# Nanobody replacements against a Methanosarcinaceae histidine kinase

The target is a histidine kinase from Methanosarcinaceae, possibly a single domain of it. Its binding site spans helices, strands and loops, mixing hydrophobic and charged side chains.

Target sequence: MKKFDINLESLINSSPIVIFLCKATENWPVELITENVRNFGHEVEEFTLRGVRYLDIVHPEDKEKVKEEVARCSEKGCAELTQEYRIFTASGEVRWVEVKVLIRRDENGRVSHYQGTLCDATQRKKAEESVQKALKKKNELKNIIKSSPVFVFLCKPEERWPVEFVSENITKLEYTPEDFTSGKIKFEDLIHPEDRKRIRSEVARFSREGYEECT

Starting nanobody: QVQLVESGGGLVQAGGSLRLSCAASGRAVFLFTLGWFRQAPGKEREIVGAINHNGEKTYYADSVRGRVTISRDYAQNTVYLQMNSLKPEDTAVYYCAAVRNLDDKLPIPEEEYDYWGQGTQVTVSS

A model of the two together, with the target as the first chain:
Amino acid sequence: MKKFDINLESLINSSPIVIFLCKATENWPVELITENVRNFGHEVEEFTLRGVRYLDIVHPEDKEKVKEEVARCSEKGCAELTQEYRIFTASGEVRWVEVKVLIRRDENGRVSHYQGTLCDATQRKKAEESVQKALKKKNELKNIIKSSPVFVFLCKPEERWPVEFVSENITKLEYTPEDFTSGKIKFEDLIHPEDRKRIRSEVARFSREGYEECT
Amino acid sequence: QVQLVESGGGLVQAGGSLRLSCAASGRAVFLFTLGWFRQAPGKEREIVGAINHNGEKTYYADSVRGRVTISRDYAQNTVYLQMNSLKPEDTAVYYCAAVRNLDDKLPIPEEEYDYWGQGTQVTVSS
Repeated sequence: MKKFDINLESLINSSPIVIFLCKATENWPVELITENVRNFGHEVEEFTLRGVRYLDIVHPEDKEKVKEEVARCSEKGCAELTQEYRIFTASGEVRWVEVKVLIRRDENGRVSHYQGTLCDATQRKKAEESVQKALKKKNELKNIIKSSPVFVFLCKPEERWPVEFVSENITKLEYTPEDFTSGKIKFEDLIHPEDRKRIRSEVARFSREGYEECT
Repeated sequence: QVQLVESGGGLVQAGGSLRLSCAASGRAVFLFTLGWFRQAPGKEREIVGAINHNGEKTYYADSVRGRVTISRDYAQNTVYLQMNSLKPEDTAVYYCAAVRNLDDKLPIPEEEYDYWGQGTQVTVSS
């Protein structure tokens, strides 16, 4: 019994991966591109009939980098490379793409074509940028606290106020955070002996009234 | 299929500056060369300057060279005409025009531009 034949063209075009072939001449004229380029709003005929070249859809800020990386790989005799850069959809929306390029050479060893695959990487790149932005903000806040003249303590409401956390800028007073979190130094130990009775009373009063914040 | 809307015109004193904007919309407008043209009262329309689709080439007419700059914002699909050291003879209606032309050759003849905006008035007082 014969199995159904697989339609290769249909499989390729339902894939998120666009396959292309360009001449290695100015701005990379497109000889072949699969119909799933419609995932970016483009039509095959834009490239094959109306003269749109591969580099024409690449974001202008990325065009020189894309060209230089391919040229460098070609000069070193590399067969392939992977790039990430931005392209425009037909509506003008910016999309990140991951592109794997195979460098093809003629019988004289000269680069004749770039063959490749192009895949939308926009969601991944946006997620990566959000994480990096959050990390940058976290580091900025950490540096602000570290350089601040204000010291932050989180203390237990127990005798002598054991310290659970203290800001890293405590090193300005020649302590380490571990001096406190290990239990070697209690918060009360930082208070001048003449003030301890008064401050205990103030903290006890604030605790009875339901306030946790101490000055 | 391409629409062009100019803005930023108005009255300005001689020696002043003005920035015109051309908002482009439509399919694949980033592939278009955009040009700025002007028409003074009683005169024929003339090119002011142009910028090719990827921003690598610009052209400026001799009458404005050194006083104008064309730039392009791909995120907003907008082309700007920055005009400095304005003179009364710069008084005109300024038009944005577009043509799909992937060649690096500038200027492009006026009759080859397929899409035109409505124009924005610039008046330079003495």

Numbering runs sequentially along each chain and follows no antibody scheme. All structures and binding outcomes here are computed predictions, with nothing measured. Each design is built from, and compared with, the incumbent: the best design so far.

## Design 1: F30Y and L31V

Problem. In the binder's CDR1, Phe30 packs against target Ile57, Phe88 and Gly92, and Leu31 against target Val52 and Asp56. Is the F30Y, L31V variant predicted to be a poorer binder?

Solution. Yes, much poorer, and no reliable pose emerges. The added hydroxyl or the shorter valine could disturb hydrophobic packing, but this pair cannot separate them.

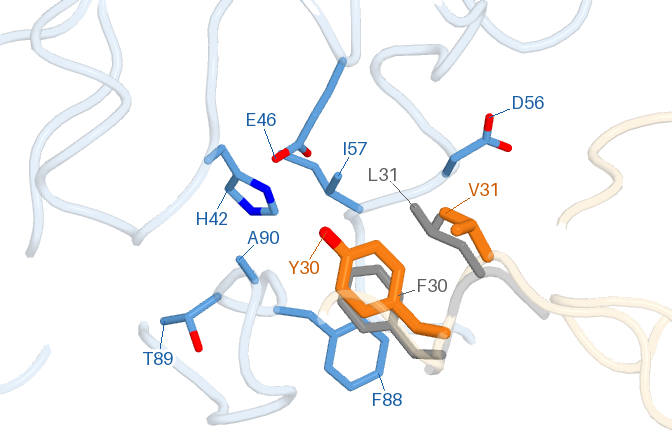
F30Y and L31V near target Asp56, Ile57 and Phe88, with old side chains gray, new ones orange and target residues blue. Throughout, dashed lines are the polar contacts of just the one model drawn; only those that persist from model to model count as bonds in the text.

## Design 2: R27H

Problem. Binder Arg27, in CDR1, hydrogen-bonds to the target's Gly41 backbone, forms a salt bridge with Glu46 and touches Ala90. Claim: R27H and the incumbent bind about equally. True or false?

Solution. False; predicted binding is worse, and the pose is uncertain. Histidine probably lacks the reach and steady positive charge that suit this acidic patch.

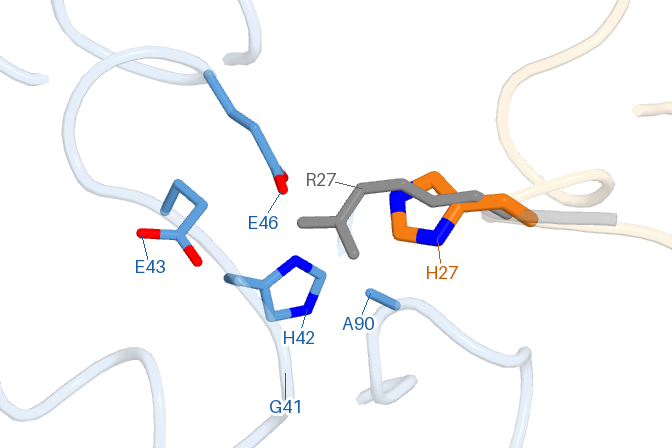
R27H with target Gly41, Glu43, Glu46 and Ala90.

## Design 3: F30H

Problem. Binder Phe30 rests on target Ile57, Phe88 and Gly92. What is the likely effect of F30H?

Solution. Likely a large loss in binding. The model cannot place the variant confidently. A smaller, polar ring plausibly fits this hydrophobic surface poorly.

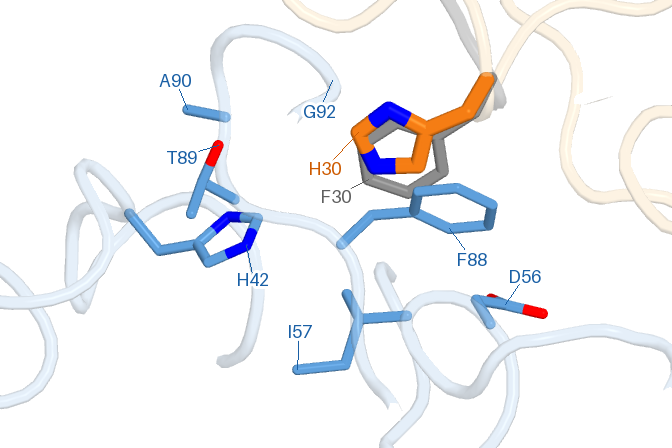
F30H with target Ile57, Phe88 and Gly92.

## Design 4: E56P

Problem. Binder Glu56, in CDR2, pairs with target Lys63 but lies near the like-charged Glu64. Is E56P bad news for binding?

Solution. No, the prediction is neutral. Proline makes no lasting target contact, while binder Asn54 gains a hydrogen bond to Lys63, and binder Asp104 no longer sits near target Glu26. Gains and losses may cancel. The incumbent stays.

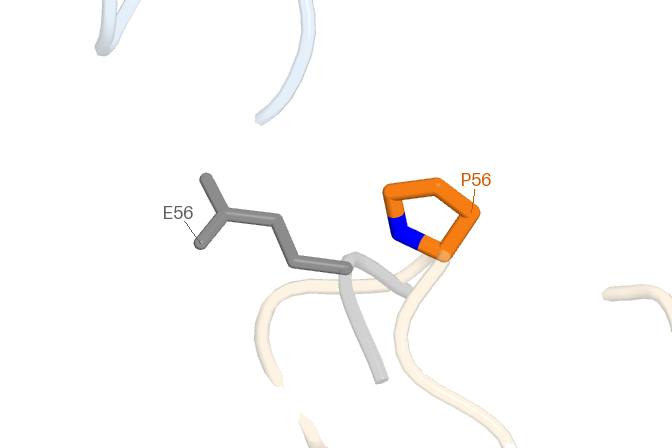
E56P, with the old binder laid onto the new pose and no target residue near enough to draw.

## Design 5: L31V

Problem. Binder Leu31 lies against target Val52 and Asp56. Claim: L31V alone makes a better binder. Agree or disagree?

Solution. Disagree; it is predicted to bind far worse, without a dependable pose. Valine is shorter and branches nearer the backbone, so it probably cannot reproduce leucine's packing. This replacement alone could account for Design 1, leaving the effect of F30Y open.

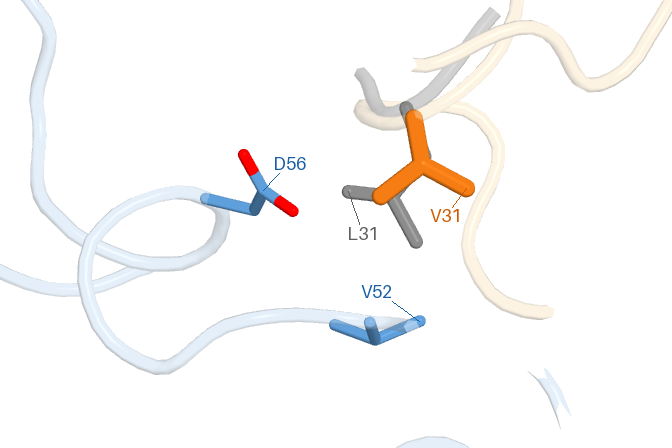
L31V with target Val52 and Asp56.

## Design 6: A28R and N54D

Problem. Binder Ala28, in CDR1, shares a backbone hydrogen bond with target Ala90. Binder Asn54, in CDR2, only grazes target Pro60 and Lys63. Should we expect A28R with N54D to boost binding?

Solution. Yes, a boost is predicted, and this becomes the incumbent. Arg28 keeps the backbone bond, adds one to the target's Gly41 backbone, packs against Glu46 and Ala90, and forms a salt bridge with Glu46. Asp54 pairs with target Lys63. Binder Arg100, in CDR3, also gains a bridge to Glu46, while Arg27 loses its own. Both replacements complement nearby charges, so either could be responsible.

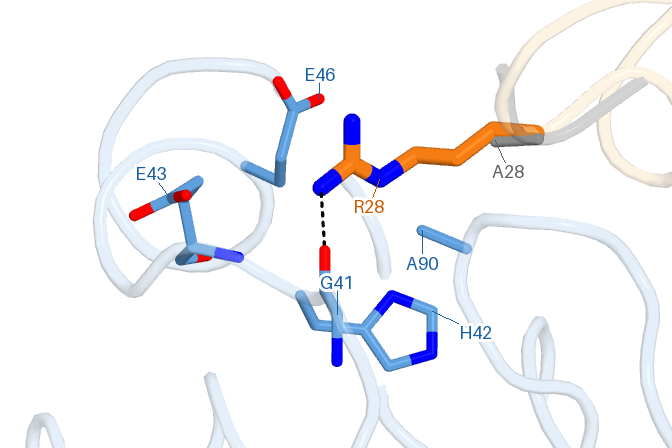
A28R with target Gly41, Glu46 and Ala90.

## Design 7: R27Y

Problem. Binder Arg27 now just hydrogen-bonds to the target's Gly41 backbone. Is the R27Y variant predicted to be a poorer binder than the incumbent?

Solution. Yes, far poorer, with no trustworthy pose. Both rings tried here fail, suggesting that arginine's flexible reach and charge matter even without its Glu46 bridge.

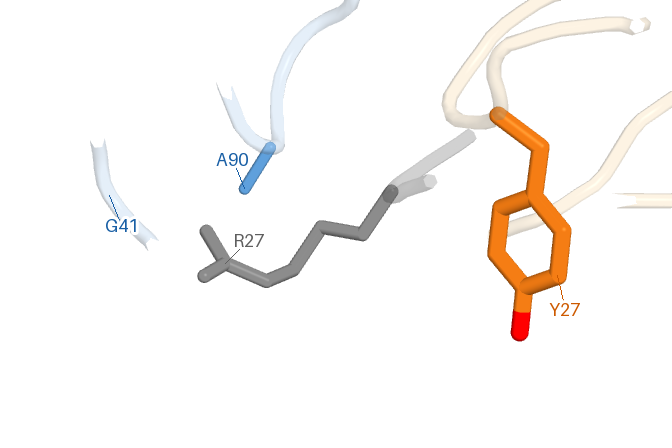
R27Y, laid onto the earlier design's pose, with target Gly41 and Ala90.

## Design 8: D54G

Problem. Binder Asp54 forms a salt bridge with target Lys63. Claim: D54G and the incumbent bind about equally. True or false?

Solution. True, the predictions are about equal, and Asp54 stays. Glycine merely brushes target Pro60 and Lys63, and binder Glu56 also loses its bridge to Lys63. These pairings seem dispensable, which hints that A28R matters more in Design 6.

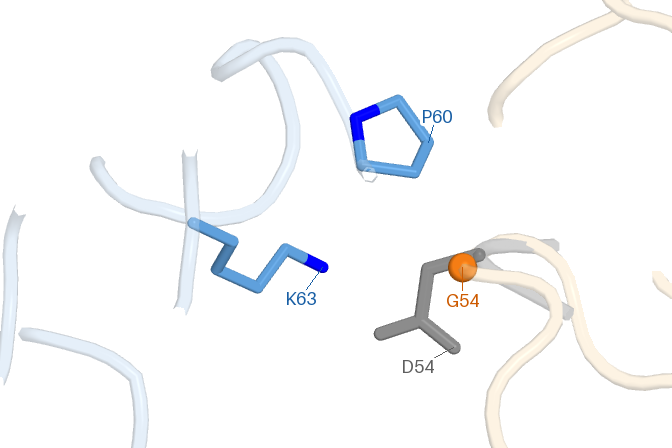
D54G with target Pro60 and Lys63.

## Design 9: F30I

Problem. In the incumbent, binder Phe30 contacts target Ile57, Phe88 and Ala90. What is the likely effect of F30I?

Solution. Likely a steep fall in binding, and the placement is unreliable. Isoleucine is hydrophobic but branched, so the patch apparently needs a broad, flat, nonpolar ring.

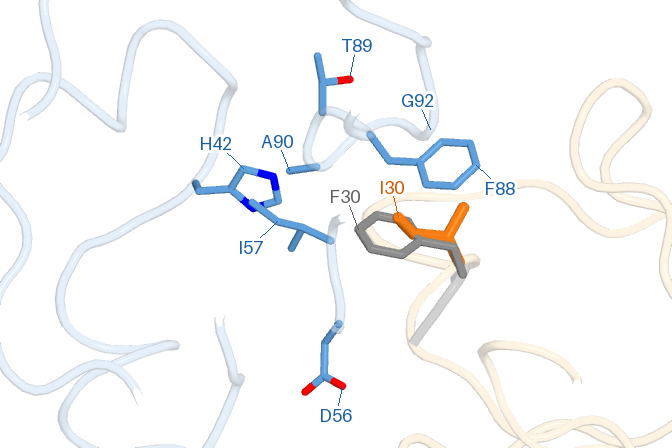
F30I with target Ile57, Phe88 and Ala90.

## Design 10: H53K

Problem. Binder His53, in CDR2, makes only glancing contact with target Arg53 and Asp56. Does H53K spell trouble for binding?

Solution. No, predicted binding rises, giving a new incumbent. Lys53 packs against target Asp56 and forms a salt bridge with it, while binder Arg28 gains a hydrogen bond to target His42. These gains presumably outweigh lysine's closeness to the positive target residues Arg53 and Lys63. Three binder contacts also disappear: Glu56 with target Lys63, Leu102 with target Val52, and Asp104 with target Arg53.

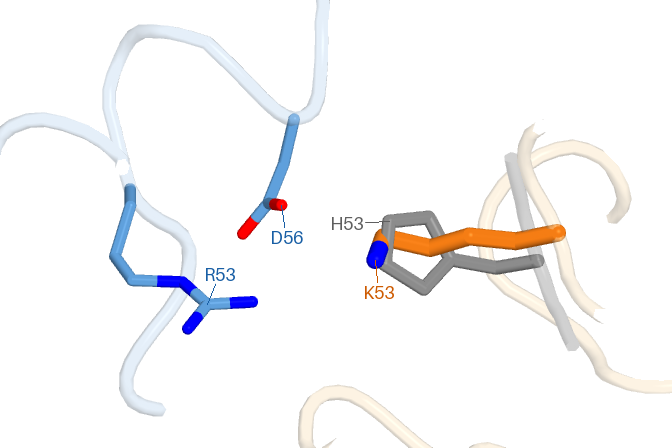
H53K with target Arg53 and Asp56.

## Design 11: E56D

Problem. Binder Glu56 now has no salt bridge and remains near target Glu64. Claim: E56D makes a better binder. Agree or disagree?

Solution. Agree; it is predicted to bind better and becomes the incumbent. The shorter aspartate has no persistent target contact. Less repulsion from Glu64 is conceivable, but proline removes the charge entirely in Design 4 without benefit, so the contacts leave this gain unexplained.

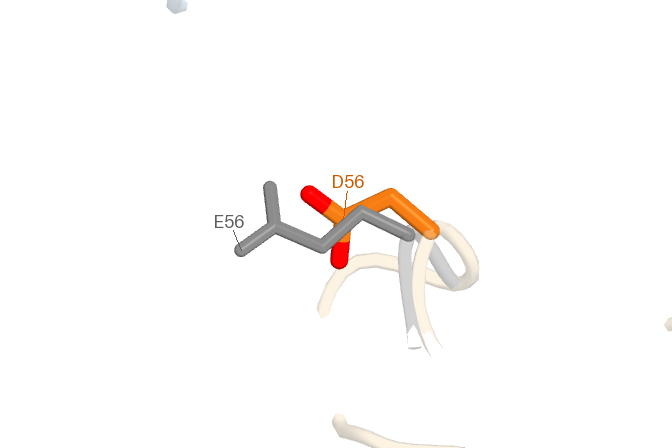
E56D, with no target residue near enough to draw.

## Design 12: F30Y and K53H

Problem. Binder Phe30 now packs against target His42, Ile57 and Phe88. Binder Lys53 pairs with target Asp56, near Arg53 and Lys63. Should we expect F30Y with K53H to boost binding?

Solution. No, expect a large decline. Tyr30 contacts target Ile57, Phe88, Thr89 and Gly92 and hydrogen-bonds to the Thr89 backbone, but leaves His42. Binder His53 loses the salt bridge, although Asp54 now packs against target Lys63. Binder Arg27 and Arg28 both lose bridges to target Glu43, and Arg28 stops packing against His42. Undoing H53K probably costs something, and tyrosine may shift CDR1, but their shares are unknown.

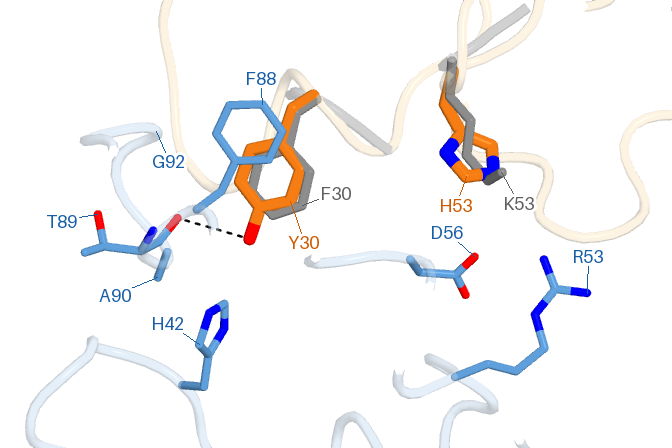
F30Y and K53H with target His42, Arg53, Asp56, Phe88 and Thr89.

## Design 13: F30L and D54S

Problem. Binder Phe30 sits against target His42, Ile57 and Phe88, and binder Asp54 pairs with target Lys63. Is the F30L, D54S variant predicted to be a poorer binder?

Solution. Yes, by a wide margin, and no convincing pose is found. Since position 54 tolerates glycine, losing the ring is the likelier cause, though neither replacement is tested alone.

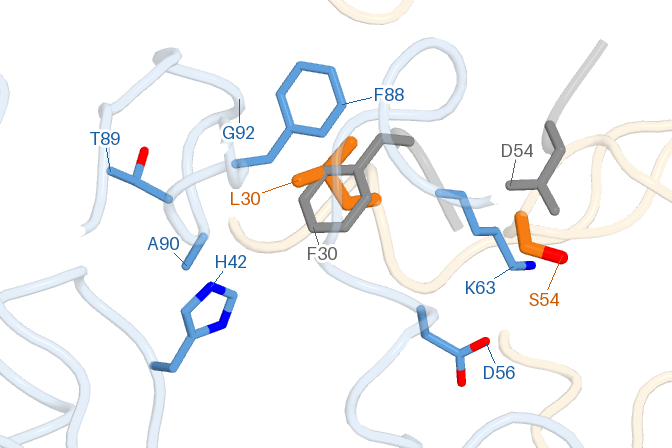
F30L and D54S with target His42, Lys63 and Phe88.

## Design 14: L31N

Problem. Binder Leu31 packs against target Asp56. Claim: L31N and the incumbent bind about equally. True or false?

Solution. False; predicted binding is far worse. Asn31 hydrogen-bonds to the backbone of target Asp56, and CDR1 contacts rearrange. Binder Arg27 gains target Glu46, Arg28 gains Val52 and Phe30 gains Gly92. However, both arginines lose target Glu43, and Arg28 loses its bond to Gly41. As with valine, the inference is that leucine's nonpolar shape helps seat the loop.

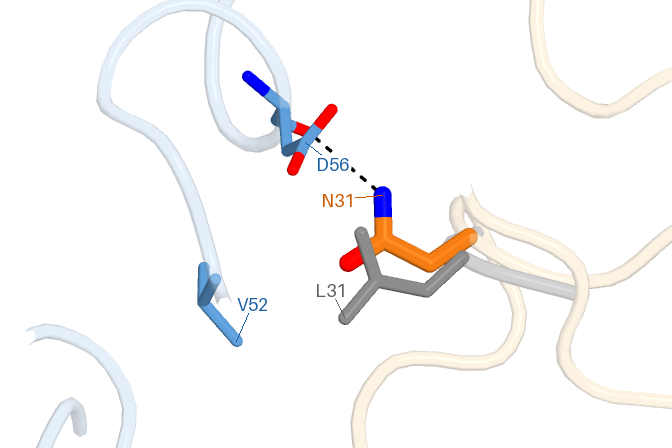
L31N with target Val52 and Asp56.

## What the predictions favor

The overall best is Design 11, carrying A28R, H53K, N54D and E56D. It is predicted to bind far better than the start, with a confidently modelled interface.

Final nanobody: QVQLVESGGGLVQAGGSLRLSCAASGRRVFLFTLGWFRQAPGKEREIVGAINKDGDKTYYADSVRGRVTISRDYAQNTVYLQMNSLKPEDTAVYYCAAVRNLDDKLPIPEEEYDYWGQGTQVTVSS

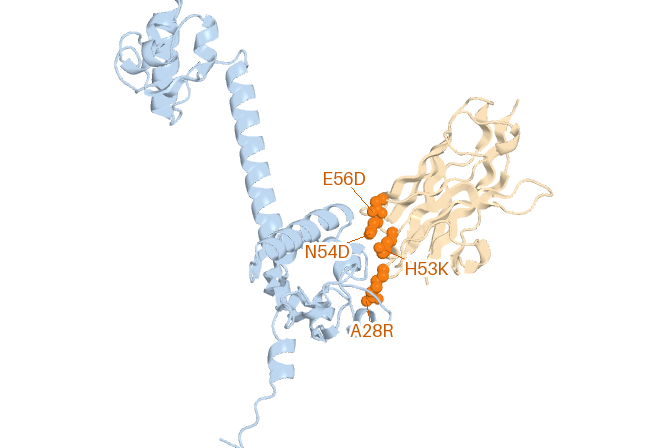
The final complex, with the target pale blue, the binder pale orange and side chains that differ from the start as orange spheres.

The predictions favor an interface centered on CDR1. Arginines at binder positions 27 and 28 serve the target's Gly41 backbone and the acidic patch of Glu43 and Glu46. Position 30 wants phenylalanine against target His42, Ile57 and Phe88, and position 31 wants leucine against target Asp56.

In CDR2, lysine at 53 is favored for pairing with target Asp56. Position 54 appears more tolerant, and aspartate is preferred at binder position 56 for unclear reasons. Binder Tyr74 in the framework packs against target Pro60 and Phe88, while CDR3's Arg100 and Leu102 engage target Glu46 and Arg53; these three remain untested.

The predictions argue against rings at 27, polar or aliphatic substitutes at 30, and shorter or polar side chains at 31, even when they offer a new hydrogen bond.